The target is elongation factor 1-beta from Methanothrix sp.

Target sequence: MPDAIDVKSRATFIPARPVASQDHEVKLMGDAAVRMRVMPESTDVDLEKLAEDIKKAVPSFARMHAIEQKPIAFGLKALIVVTIMDDKGGRSPDEIEEAVRNLPGVESVEVEEVGLI

Starting minibinder: SNKYAELAEELKKVVKDKELEERLEEVERLLKENPDEKARRAFFKVAWKVIRKLEKEEKKKKKKNN

Predicted complex (target, then binder):
């Protein structure tokens, strides 16, 4: 009775989304990637600690995608932060930016790009 | 500290904005006289503005085929 096992596997795995439409892999979820550059107050700021604080400060409507330390110039470094949010959820990238800007050790935050994915 | 005064001097050499240059001169002087926390904070406020300016200028030059 291979069909009974095959049906269970098929029912458990596939039937929920037989047609992710041809655009599914790119735009199915209506998500937006928000890339921000976070400038610390000084070279004394612990960038690894700040990165952890950023992860905790990201609002619940968004999720952390990536944080990297990036040398900018003259020994100064910034954090490059990418978060993902629902572009149709009625929320704004500004809310993420504000949450990060209010953290200790942050001089400024600059939204570099908002892109649909 | 002398590190930040040196950085201010380096930034003055490359910035093409008179107002920012004058602010860097003032901050450099403050750092040389008394490199306290107040002077360091003043430096970083100006430094990030200068860096953003330089980045915009660099992008324009690349677009024009340098």

All structures and binding outcomes described here are computed rather than measured.

## Candidate 1: K3E

K3E, in the binder's first helix, is predicted to be harmless. Neither lysine nor glutamate makes a lasting contact with the target, which probably explains why reversing the charge matters so little. The starting design remains the incumbent.

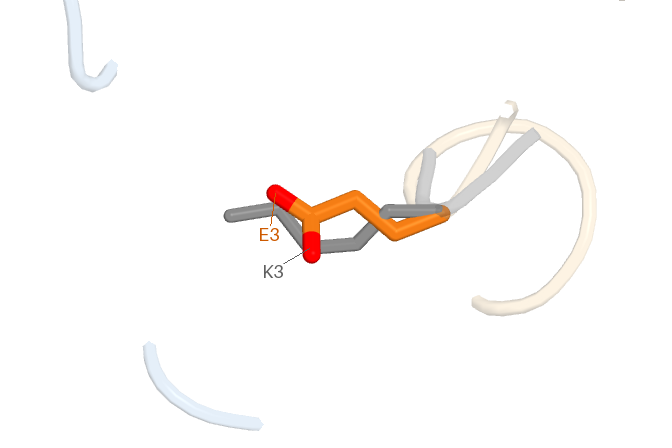
K3E, with the old side chain in gray overlaid on the new pose and the new one in orange; target residues, blue in other close-ups, are too distant to appear. These views use one predicted model apiece and draw its polar contacts as dashes; some don't hold up in repeat predictions, and the text doesn't count them.

## Candidate 2: L11M

L11M, further along helix 1, gives a better predicted binder. Both side chains lie against target F74, an aromatic loop residue. With methionine, binder I51 also reaches target A73 and F74, and binder W48 reaches target K77. The flexible, unbranched side chain may let the helices settle more closely around this loop. This candidate becomes the incumbent.

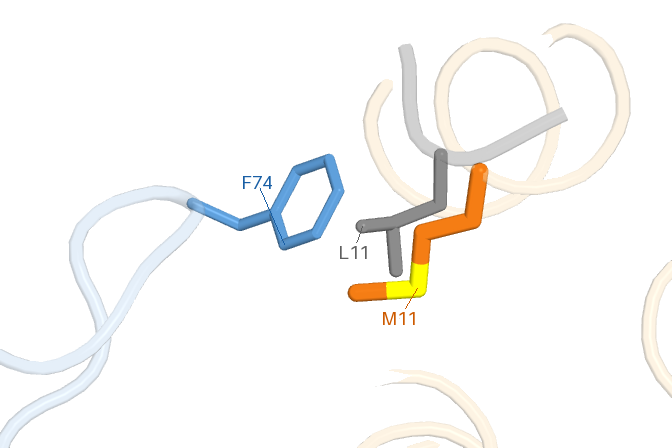
L11M beside target F74.

## Candidate 3: M11V

M11V, at the same position, leaves predicted binding about level. Valine still touches target F74, and the neighbouring contacts rearrange: binder V14 meets that ring as binder E10 leaves it, while binder I51 gains target I72 and binder W48 loses target K77. These exchanges may roughly cancel, so methionine's length is apparently not essential here. M11 stays.

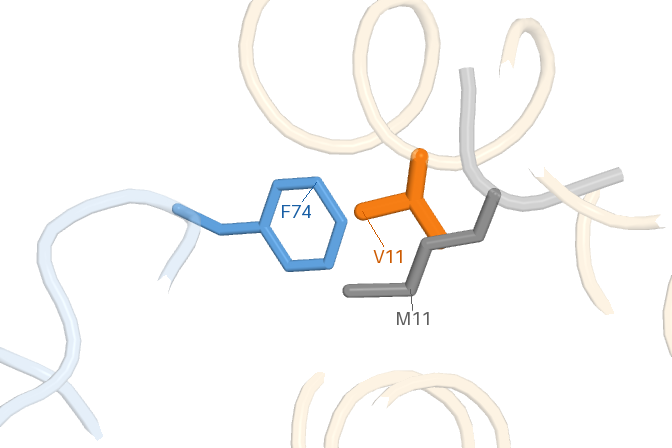
M11V next to target F74.

## Candidate 4: K63A

K63A, near the end of helix 3, is predicted to be neutral. Neither residue engages the target in any sustained way, so trimming the lysine takes nothing obvious from the interface. The incumbent is unchanged.

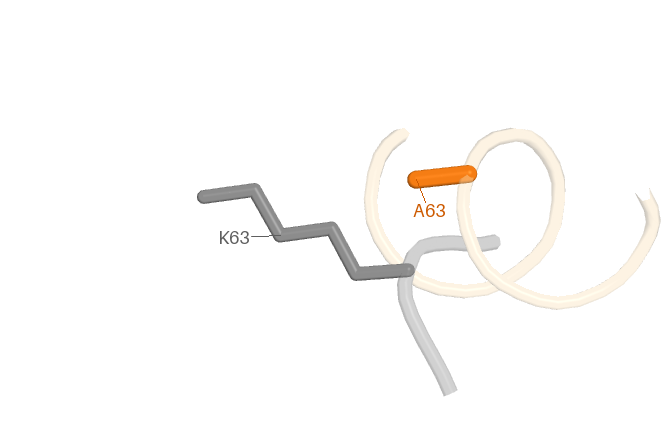
K63A, with no target residue near enough to show.

## Candidate 5: A47I

A47I, in helix 3, is predicted to be harmful. Isoleucine only grazes target L76, as alanine does, so the added bulk buys little. Meanwhile binder F44 loses target L76, binder W48 loses target K77, and the hydrogen bond from binder Y4 to target T43 disappears. The branched side chain probably keeps its neighbours from seating fully, and it is not retained.

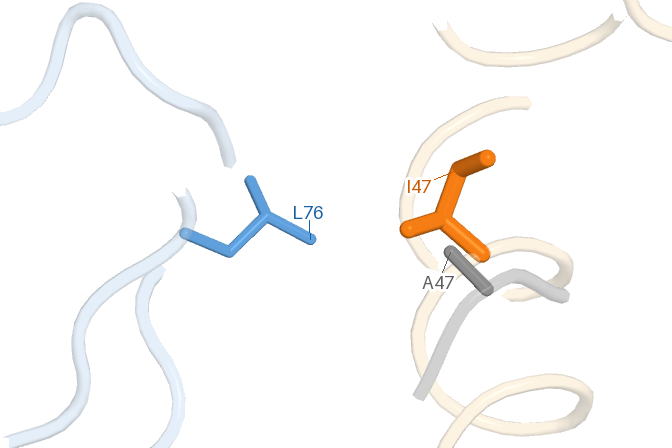
A47I and target L76.

## Candidate 6: E55L

With E55L, later in helix 3, the candidate is a poorer predicted binder. Glutamate forms a salt bridge with R37 on a target strand; leucine can rest against that arginine but cannot complement its charge. Binder W48 also loses target I72. New salt bridges, from binder K45 to target E107 and binder R52 to target E110, apparently fail to compensate. The incumbent keeps E55.

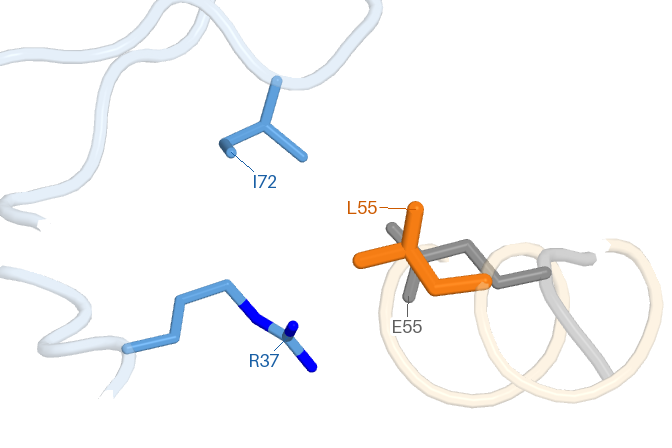
E55L with target R37 and I72.

## Candidate 7: A47L

A47L yields a poorer predicted binder. Leucine makes fuller contact with target L76 than alanine does, and binder K45 pairs with target E107. However, binder Y4 loses its hydrogen bond to target T43, binder R40 its salt bridge to target D44, and binder W48 its contact with target K77. As with isoleucine, bulk here seems to disturb the wider fit, and the replacement is dropped.

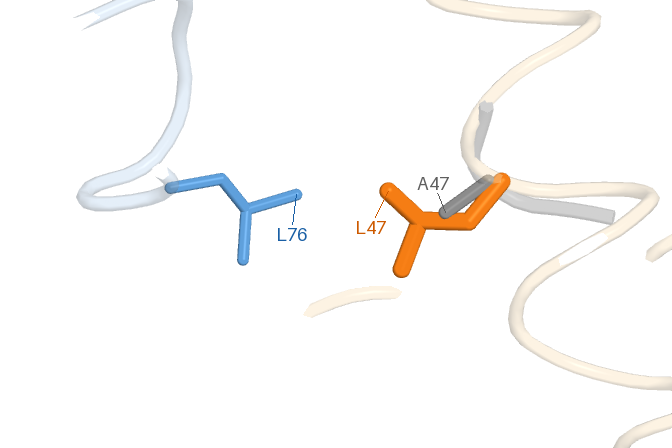
A47L beside target L76.

## Candidate 8: F44R

F44R, in helix 3, is predicted to be very harmful. Phenylalanine lies across target E41, S42 and T43 and reaches target L76, linking a loop to a hydrophobic strand residue. With arginine there is no reliable model of the complex, so its contacts cannot be read. A charged group is plausibly costly to bury where the ring sits. F44 is kept.

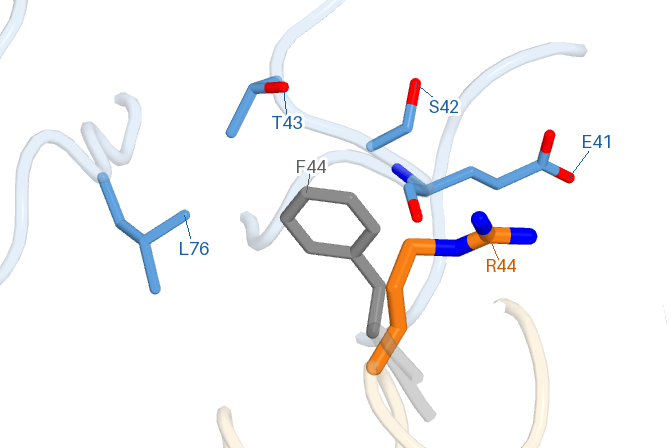
F44R with target E41, S42, T43 and L76.

## Candidate 9: R41M + A47M

R41M + A47M, both in helix 3, makes a far poorer predicted binder. Binder R41 forms a salt bridge with target E41, whereas M41 finds no stable partner. Binder M47 presses on target L76, the binder shifts, and its F44 comes away from target E41 and L76. Lost charge pairing and crowding could both contribute, but their shares cannot be separated. Neither replacement goes forward.

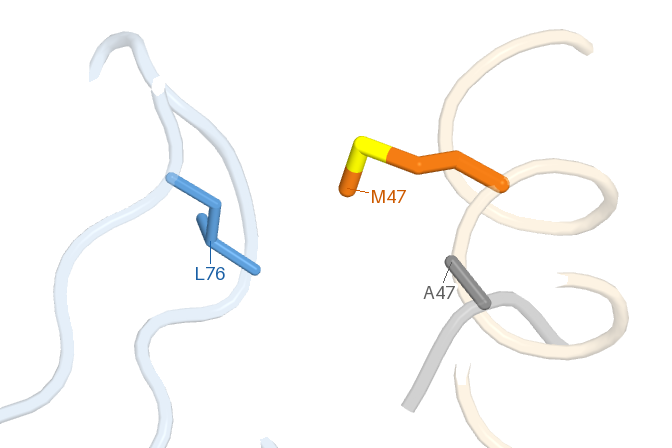
The A47M replacement near target L76.

## Candidate 10: I51F + E55W

I51F + E55W puts two aromatic side chains on helix 3 and is predicted to be severely harmful. In the incumbent, I51 touches target A73 and F74, and E55 pairs with target R37. The candidate has no dependable docking arrangement. Losing the salt bridge fits the E55L result, and the rings may also be too large, though neither replacement can be singled out. The incumbent stands.

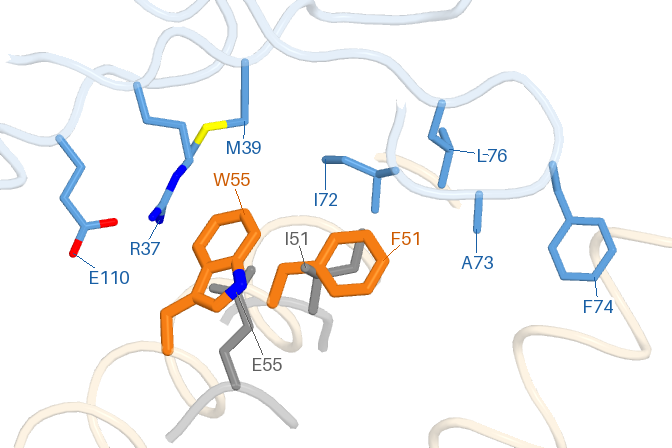
I51F + E55W among target R37, M39, I72, A73, F74, L76 and E110.

## Candidate 11: W48E

W48E, in helix 3, produces a much poorer predicted binder. Tryptophan nestles among target M39, P40, I72, L76, K77 and E107, and hydrogen-bonds to the backbone of P40. Glutamate offers neither the broad nonpolar face nor the indole NH, and would bring negative charge near target E107. That likely explains why no convincing bound arrangement emerges. W48 remains.

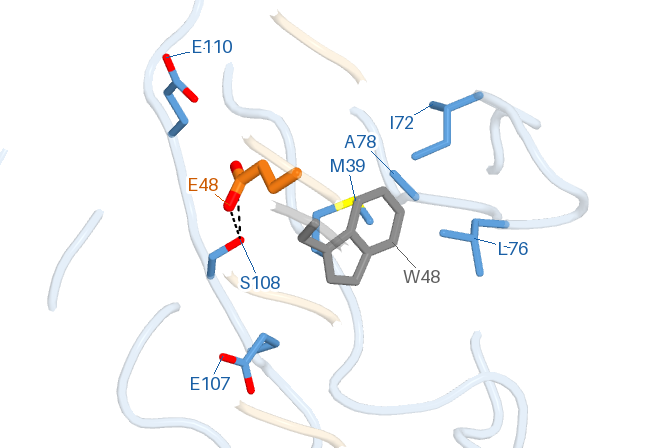
W48E with target M39, I72, L76, A78, E107, S108 and E110.

## Candidate 12: L7Y + R40I

L7Y + R40I, in helices 1 and 3 respectively, is predicted to be helpful. Where leucine only brushes target F74, tyrosine lies against both F74 and G75; a flat ring suits an aromatic neighbour and the exposed backbone of glycine. Binder I40 gives up the arginine's salt bridge to target D44 and only skims target S42 and T43. Elsewhere, binder R52 pairs with target E110, while binder Y4 loses its hydrogen bond to target T43. Better coverage of the loop is a plausible reason for the gain, but neither replacement is tested alone. Both enter the new incumbent.

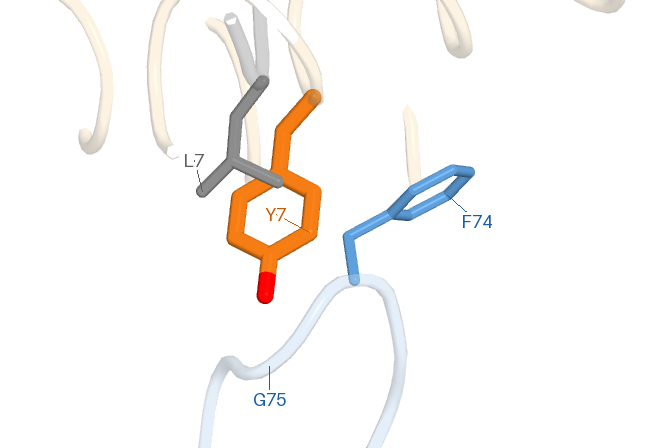
L7Y beside target F74 and G75.

## Candidate 13: M11L

M11L restores the starting residue and gives a far poorer predicted binder. Methionine rests on target F74, whereas the leucine version cannot be placed on the target with any assurance. The contacts do not explain so large a drop, since leucine touches F74 in the starting design and valine is tolerated in candidate 3. The effect may depend on the L7Y + R40I background. M11 is retained.

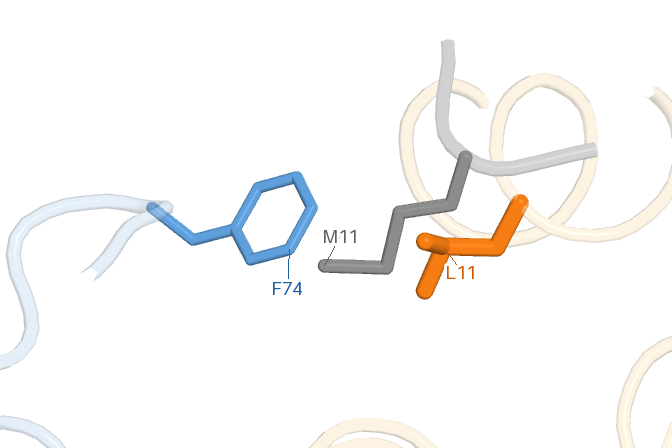
M11L and target F74.

## Candidate 14: Y7F + F44M

Y7F + F44M is predicted to be harmless. The ring at binder position 7 trades target F74 and G75 for L76. Binder M44 keeps phenylalanine's contacts with target E41, S42 and L76 but loses T43, which now hydrogen-bonds to binder K3 and Y4. At least in this pairing, position 44 accepts a nonaromatic hydrophobic residue. With no clear gain, the incumbent keeps Y7 and F44.

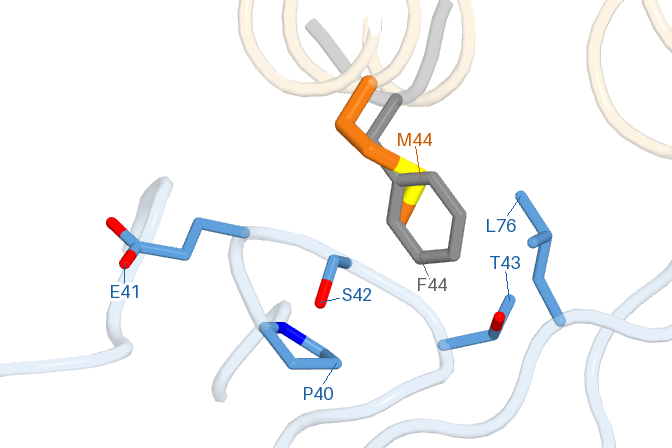
F44M with target P40, E41, S42, T43 and L76.

## Candidate 15: A47G

A47G gives a better predicted binder. Glycine, like alanine, scarcely meets target L76, but binder I51 moves from target F74 to I72. Although glycine usually costs helix stability, removing the methyl group may let helix 3 sit more comfortably on the target, an interpretation consistent with the poorer results for larger residues here. G47 joins the incumbent.

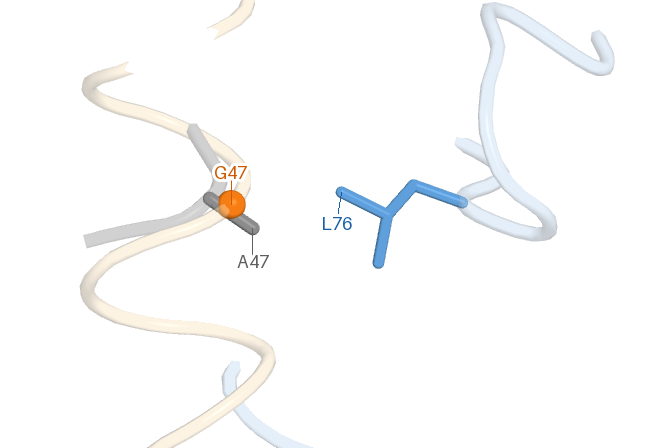
A47G next to target L76.

## Candidate 16: K3E + K62A

K3E + K62A, near opposite ends of the binder, makes no appreciable difference to predicted binding. Neither position holds a persistent target contact before or after, echoing the earlier replacements near the termini. Neither is adopted.

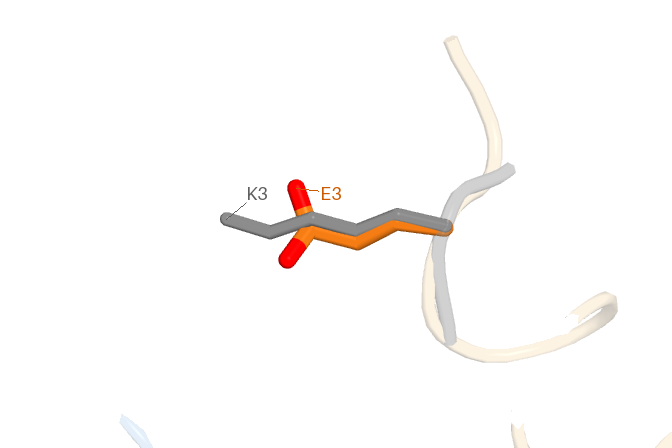
K3E, with no target residue within drawing range.

## The final design

The best design is candidate 15, which carries L7Y + L11M + R40I + A47G. It is a far better predicted binder than the start, and its interface is modelled with confidence.

Final sequence: SNKYAEYAEEMKKVVKDKELEERLEEVERLLKENPDEKAIRAFFKVGWKVIRKLEKEEKKKKKKNN

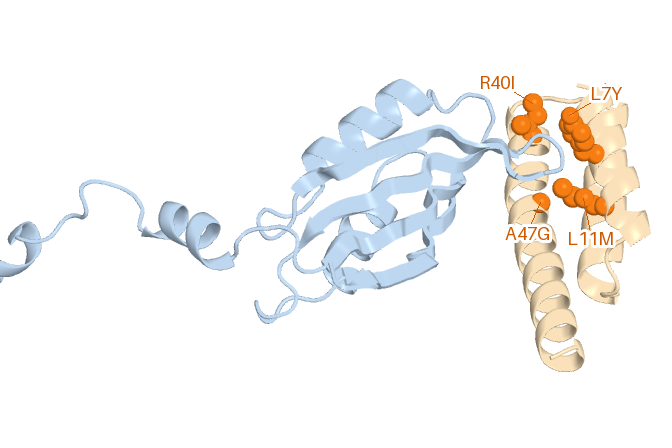
The whole final complex, with the target in pale blue, the binder in pale orange and side chains that differ from the start as orange spheres.

## What this target wants

The predictions favour a hydrophobic face on helix 3, centred on a tryptophan at binder position 48 that covers the target patch around M39, I72 and L76 and hydrogen-bonds to the P40 backbone. Binder position 44 suits a large nonpolar residue: phenylalanine, or methionine when paired with Y7F. Between them, position 47 does best as glycine, while binder I51 extends the face over target I72 and L76.

On helix 1, the favoured arrangement places Y7 and M11 against target F74, with the caveat that Y7 arrives together with I40. Around this core, the predictions favour keeping complementary charges: binder E55 opposite target R37 and, less certainly, binder R41 opposite target E41.

They disfavour charged replacements at binder positions 44 and 48, bulk at 47, loss of the acid at 55, large aromatics at 51 and 55 together, and leucine at 11, especially alongside Y7 and I40. The replacements at binder positions 3, 62 and 63 have little predicted effect.